Substitutions in a minibinder against a Methanoregula tetratricopeptide repeat protein

The target was a tetratricopeptide repeat protein from Methanoregula sp., or possibly one domain of it. Its site was a helical surface of mixed aromatic, aliphatic and polar side chains, facing a 64-residue minibinder. All structures and outcomes described here were computed, not measured.

Target sequence: MTQIIKNGGIPLEAQYMYHHALYLSMLGRKEEALNDFQRAIVIAPRFCEALNAMGNCLDELERYDEAVRKFDKLIEIDPNHTEARIKRETILKKISFSGKAPADPVKRHRIS

Starting binder: MSIREEVREYLKELLERAESGDPDEKAKVFDELAQLHNKHYEHFDEESKRLYLEIIRVFRKAVQ

Predicted structure:
Amino acid sequence: MTQIIKNGGIPLEAQYMYHHALYLSMLGRKEEALNDFQRAIVIAPRFCEALNAMGNCLDELERYDEAVRKFDKLIEIDPNHTEARIKRETILKKISFSGKAPADPVKRHRIS
Amino acid sequence: MSIREEVREYLKELLERAESGDPDEKAKVFDELAQLHNKHYEHFDEESKRLYLEIIRVFRKAVQ
Repeated sequence: MTQIIKNGGIPLEAQYMYHHALYLSMLGRKEEALNDFQRAIVIAPRFCEALNAMGNCLDELERYDEAVRKFDKLIEIDPNHTEARIKRETILKKISFSGKAPADPVKRHRIS
Repeated sequence: MSIREEVREYLKELLERAESGDPDEKAKVFDELAQLHNKHYEHFDEESKRLYLEIIRVFRKAVQ
């Protein structure tokens, strides 16, 4: 009974899905890995390791907005999670480079 | 022993412990498996990946 709590408080079922996702990711099957990470999070919504791994997987797939959302959730659960904060900031820089902000309507209006 | 060989041998030990059927030992195995992956995944050869899969299959049966 208490063994699940000692194992980070995560039920074995969620741990199984997390590890199966890691296995699929090692094989390069990233989309299938995402499905299993999501199942682990459904079972254990506060499973920080699964959120972190899912965020990394999304980043590798260049699904940056989704990756940021996973790291935001992780930081909400554990505000002191240094690695998640660093990863989030790194990904935000990638978004800034790949998708320029729309032209500033105020600047356009004041050009003269 | 190389790191790749050490990883493989440790995975074999984890598999045997996972098959023990003890819920306490299964929880310890999963924790150690996660640590092993996070530190040494680049050293997982094809046998290590196969062993990894077998370990999680044991746990799949246990949670059903």

The site ran from target L12 to L27. Initially, binder F30, L33 and H37 on helix 2 and F44 in a loop lay along target Q15 to M26, while Y52, L53, I56, R60 and V63 met the site from helix 3. Substitutions always refer to the binder, and each mutant was built from and compared with the best design so far.

D24E with A62L produced a large predicted gain and was carried forward. On helix 3, L62 reached target L12, where alanine had made no steady contact, although binder I56 lost target Y16. Position 24 had no lasting contact before or after, so the added hydrophobic packing was the likelier cause, though it was not tested alone.

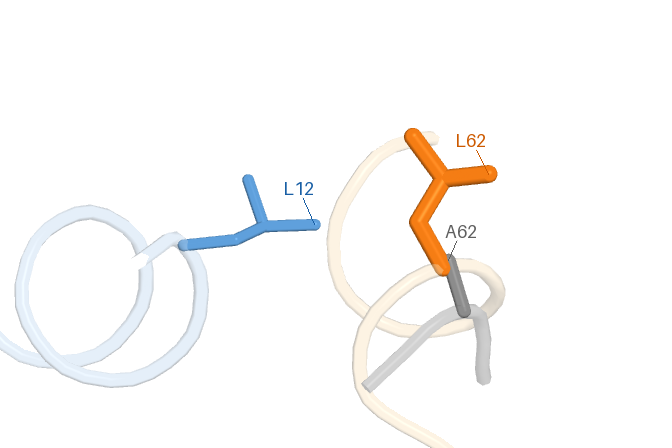
A62L beside target L12, with the old side chain gray, the new one orange and the target residue blue. Here and below, any dashes link polar atoms that lie close in one sampled model; the description keeps to bonds found in a majority of the models.

A27S, K49I and R60P together gave a large predicted loss, and the binder could not be reliably placed. Binder K49 had grazed target Y23, M26 and L27, and R60 had rested against target Y16. Proline may have removed the latter contact and distorted helix 3.

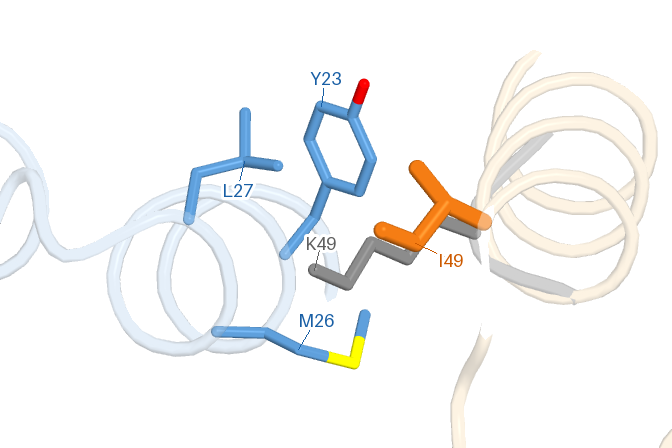
K49I overlaid on the earlier pose, with target Y23, M26 and L27.

The mutant carrying A27V, L33E and K49H also showed a large predicted loss, with no dependable binding mode. Binder L33 had lain against target H19, and a carboxylate in this hydrophobic position may have been costly to bury.

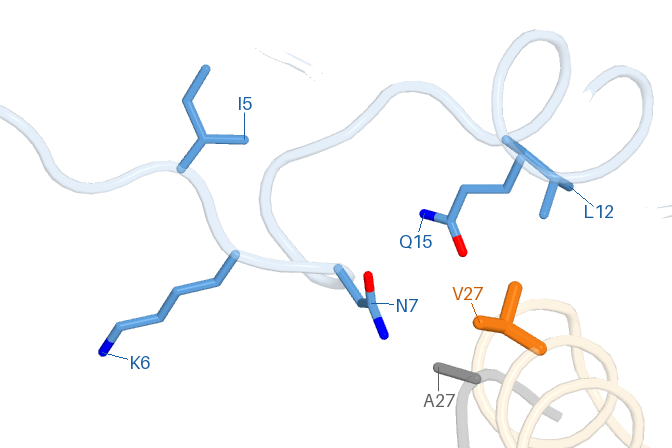
A27V near target N7, L12 and Q15.

For P23L, F44K and L62F, the predicted loss was large and the placement uncertain. Two hydrophobic contacts were at stake, binder F44 with target M26 and binder L62 with target L12. Either the new charge or the added bulk could have interfered.

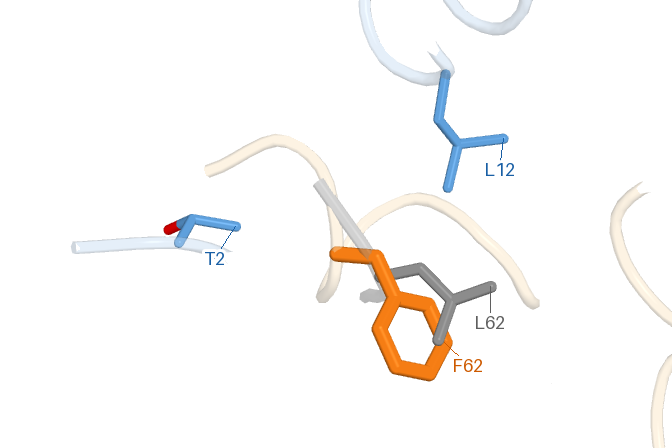
L62F with target T2 and L12.

Combining P23V, H37Y, F44I and K49F caused a large predicted loss and left no well-defined complex. Binder H37, F44 and K49 had all bordered target M26, with H37 also meeting target L22. Reshaping them together may have spoiled the fit around the methionine.

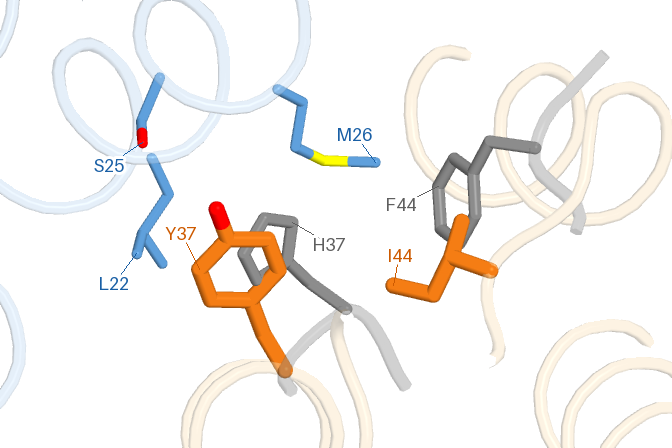
H37Y and F44I with target L22, S25 and M26.

A27F, A34L and F44V led to a large predicted loss, again without a reliable pose. Binder A34 had sat against target Y18, where leucine might have been crowded, while valine at 44 offered less reach toward target M26.

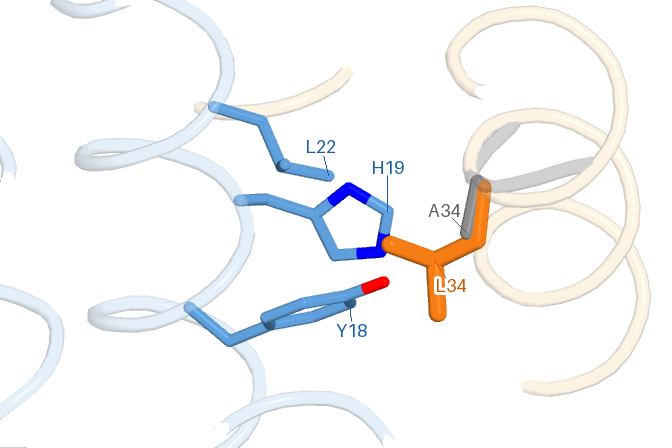
A34L overlaid on the earlier pose, with target Y18, H19 and L22.

With F30Y, L33F and L62I, the result was a large predicted loss and an unresolved interface. Binder F30 had nestled among target L12, Q15, Y16 and H19, with a backbone hydrogen bond to H19, which binder L33 also touched. This region may have lacked room for an extra hydroxyl or ring.

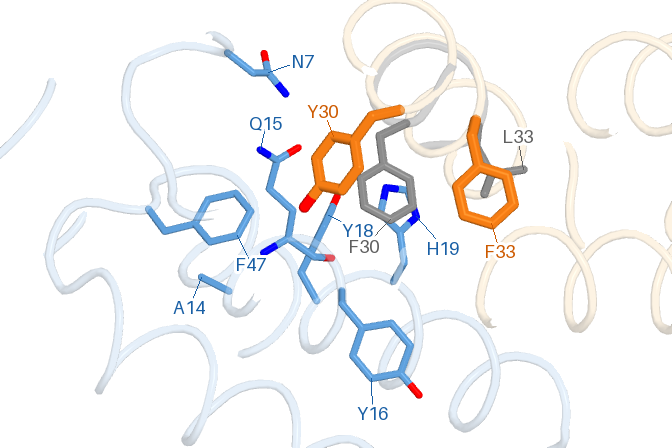
F30Y and L33F overlaid on the earlier pose, near target Q15, Y16, Y18 and H19.

K49I, L53G and F59Y yielded a predicted gain and were retained. Binder I49 settled against target Y23, M26 and L27, which lysine had only brushed, and Y59 engaged target L12 more fully. G53 gave up most of its contact with target Y23, but binder I56 picked up target Y16 and Y23. Binder Y52 added packing with target H19, while binder A34 drew away from target Y18. Helix 3 appeared to have reseated, plausibly helped by a nonpolar side chain on a nonpolar patch. K49I had also been part of an earlier loss, so the accompanying substitutions mattered.

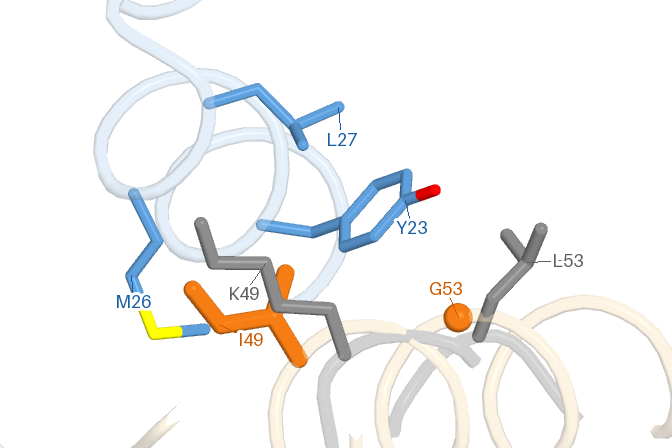
K49I and L53G with target Y23, M26 and L27.

A27R, L33T, Y52T and V63M brought a large predicted loss, with no trustworthy arrangement of the chains. Binder Y52 had hydrogen-bonded to target H19 and spread its ring across H19, Y23 and M26. Threonine was probably too short to do so, although the other substitutions also altered contacting residues.

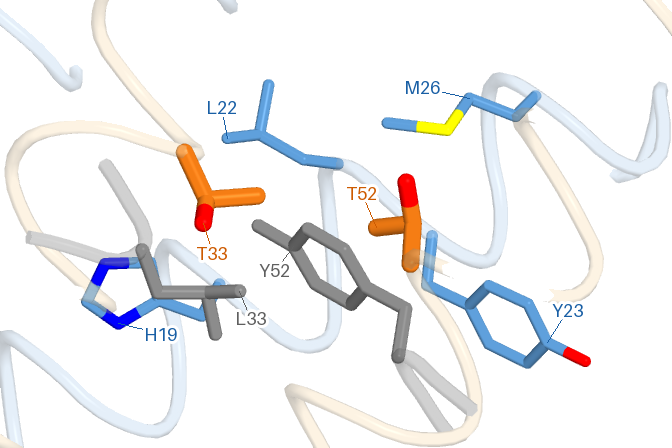
Y52T and L33T with target H19, L22, Y23 and M26.

After F30M, H37R and F44Y, a large predicted loss left the binder's position in doubt. Flexible methionine may have replaced the F30 ring poorly between target L12 and H19, but the changes facing target M26 could equally have contributed.

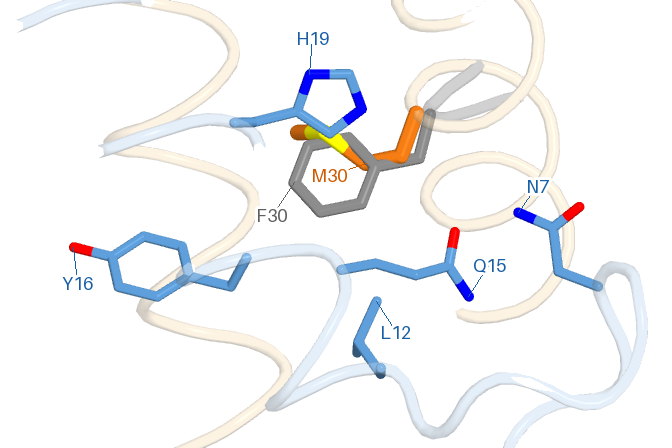
F30M overlaid on the earlier pose, near target L12, Q15, Y16 and H19.

A27S with I56M left the prediction essentially unchanged and was not kept. Like isoleucine, M56 touched target Y16, H19, H20 and Y23, while S27 met target K6 and hydrogen-bonded to N7. Other shifts seemed to cancel: target L12, for example, gained binder K26 but lost binder Y59 and V63.

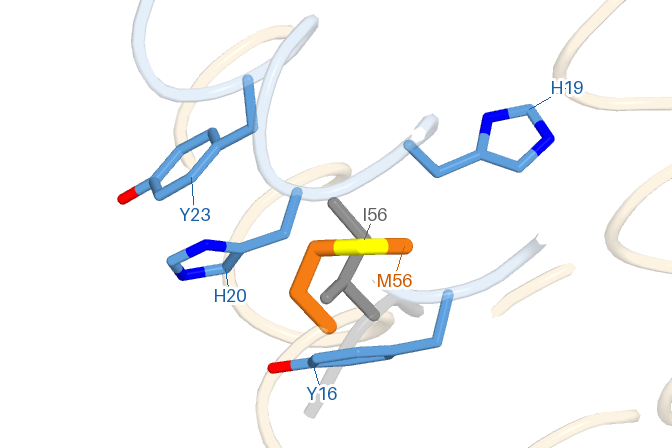
I56M with target Y16, H19, H20 and Y23.

P23A and R60P resulted in a predicted loss. Position 60 lost its contact with target Y16, and position 23 its marginal one with target I5. Proline lacks the backbone NH used in helical hydrogen bonding, which may help explain why both mutants containing R60P fared poorly.

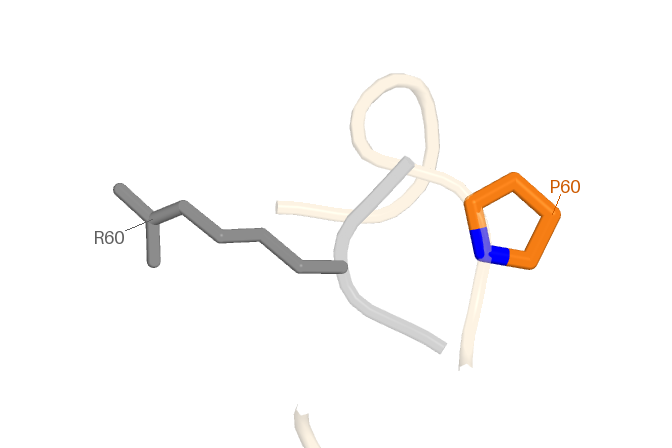
R60P, with the old binder overlaid on the new pose and no target residue close enough to draw.

The reversion I49K, paired with V63R, incurred a large predicted loss. K49 kept target M26 but lost Y23 and L27, and R63 kept target Y16 but lost L12 and E13. Binder Y59 also left target L12. Long, charged side chains apparently served less well than branched nonpolar ones at these ends of the site.

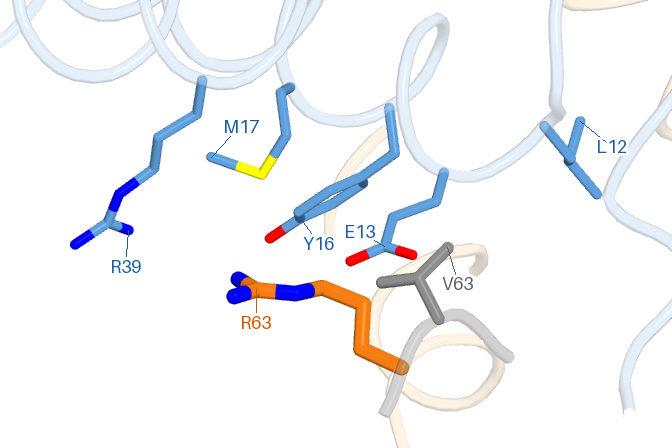
V63R near target L12, E13, Y16 and M17.

K26L, A27S, A34G and I56V gave a predicted gain, making this mutant the best design so far. L26 formed a hydrophobic contact with target L12, and S27 hydrogen-bonded to target Q15 through backbone and side chain, replacing a backbone bond to target N7. The smaller V56 kept target Y16, H19 and H20 but lost Y23, and G34 remained peripheral. Binder Y59 gained target E13, while binder L62 and V63 released target L12, and V63 also E13. Helix 2 thus seemed to take over part of this end of the site, though no substitution could be credited alone.

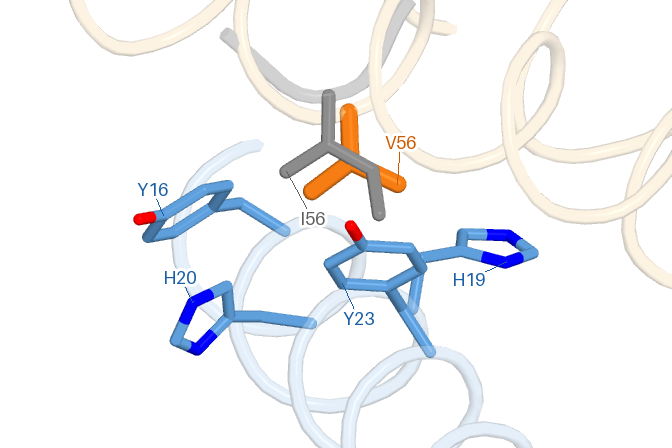
I56V with target Y16, H19, H20 and Y23.

For L33V with Y59R, the predicted loss was large, and no convincing pose emerged. Binder Y59 had covered target L12, E13 and Y16, and arginine may have replaced that ring poorly despite the nearby glutamate. Valine at 33, shorter and less suited to helices than leucine, may also have weakened packing with target H19.

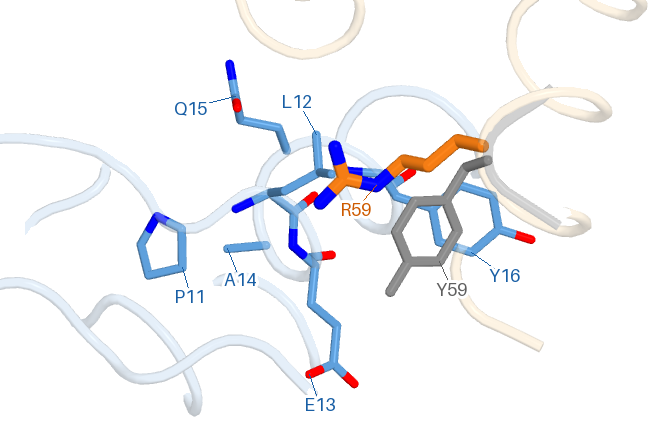
Y59R overlaid on the earlier pose, near target L12, E13 and Y16.

D31S, I49L and R57M made no appreciable difference to the prediction and were set aside. S31 lost the hydrogen bond to target Q15, L49 retained target M26 but not Y23, and position 57 stayed marginal. A new backbone hydrogen bond from binder S27 to target N7 may have compensated.

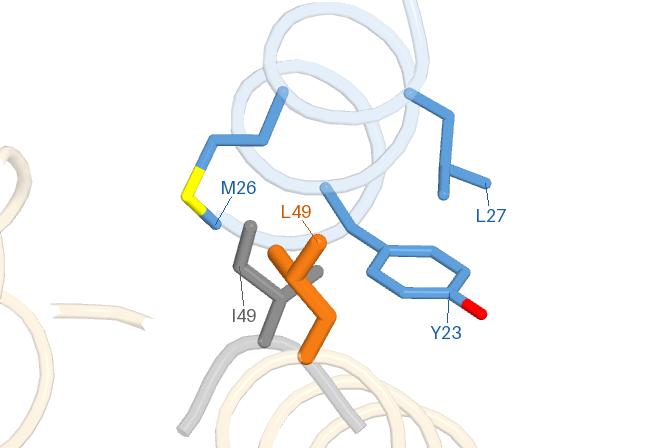
I49L with target Y23, M26 and L27.

S27M, I49L and Y59F amounted to a predicted loss. M27 traded hydrogen bonding to target Q15 for packing against L12 and Q15, while binder L26 lost target L12. F59 lost target E13, and L49 again lost target Y23. Because I49L had been tolerated in the preceding mutant, removal of the hydroxyls was a plausible, unproven explanation.

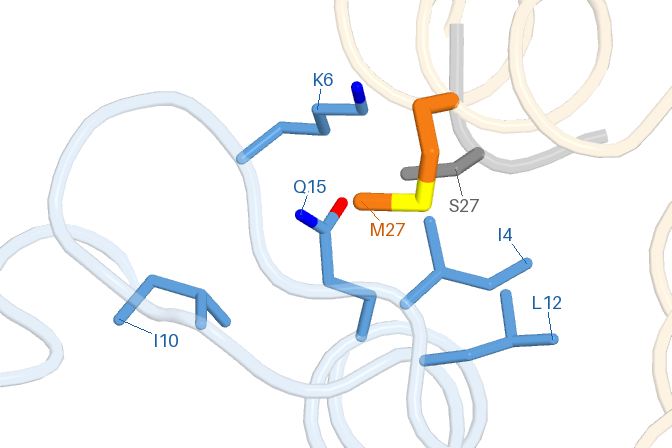
S27M near target K6, L12 and Q15.

L33R, Y52S and G53F produced a large predicted loss, and the complex became indeterminate. Both binder L33 and Y52 had flanked target H19, so much of its cover was probably removed. Phenylalanine at 53 might also have crowded target Y23.

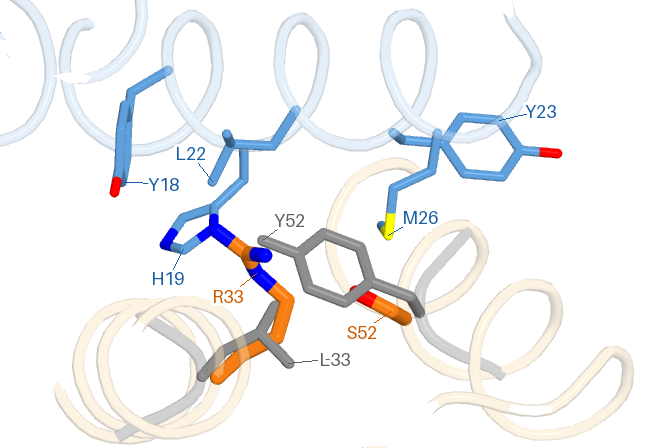
Y52S and L33R overlaid on the earlier pose, near target H19, L22, Y23 and M26.

The mutant with P23E, F30N, Y52F and R57I suffered a large predicted loss and could not be positioned with confidence. Y52F removed the hydroxyl that had bonded to target H19, and F30N replaced a broad ring with a small amide. Their effects could not be separated from each other or from the peripheral changes.

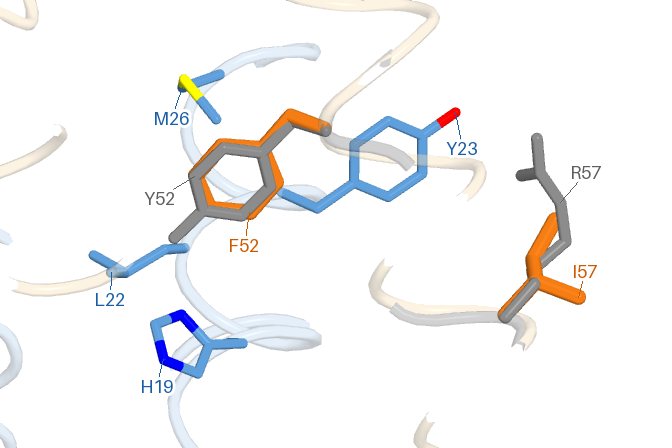
Y52F and R57I overlaid on the earlier pose, with target H19, L22, Y23 and M26.

The best design overall carried D24E, K26L, A27S, A34G, K49I, L53G, I56V, F59Y and A62L. It represented a large predicted gain over the start, with a confidently modelled interface.

Final binder: MSIREEVREYLKELLERAESGDPEELSKVFDELGQLHNKHYEHFDEESIRLYGEIVRVYRKLVQ

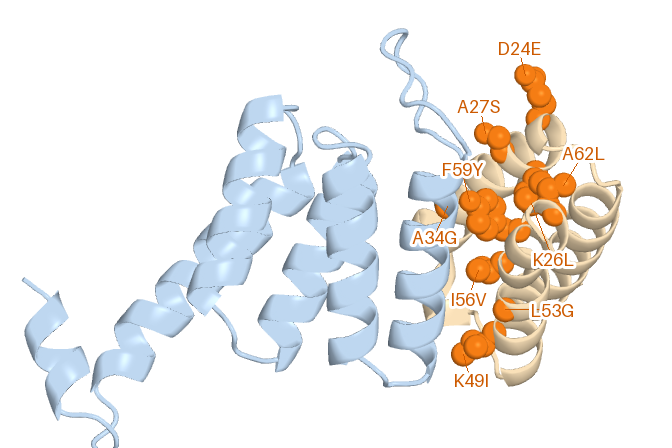
The final complex, with the target pale blue, the binder pale orange and side chains that differ from the start as orange spheres.

The predictions favored a binder that enclosed target H19 with phenylalanine at 30, leucine at 33, a hydrogen-bonding tyrosine at 52 and a nonpolar residue at 56, where valine, isoleucine and methionine were all accommodated. Around target L22, Y23 and M26, they favored binder H37, F44 and an aliphatic residue at 49. At the other end, the preferred design covered target L12 and Y16 with binder L26, Y59 and R60, and offered target Q15 small polar partners, S27 and the apparently replaceable D31. Glycine was accommodated at binder positions 34 and 53.

Predicted losses accompanied every replacement of binder F30, L33, H37, F44 or Y52, as well as proline at 60, arginine at 59 or 63, and added bulk at 34 or 53. These were the changes to avoid, with the caveat that each was tested only in combination.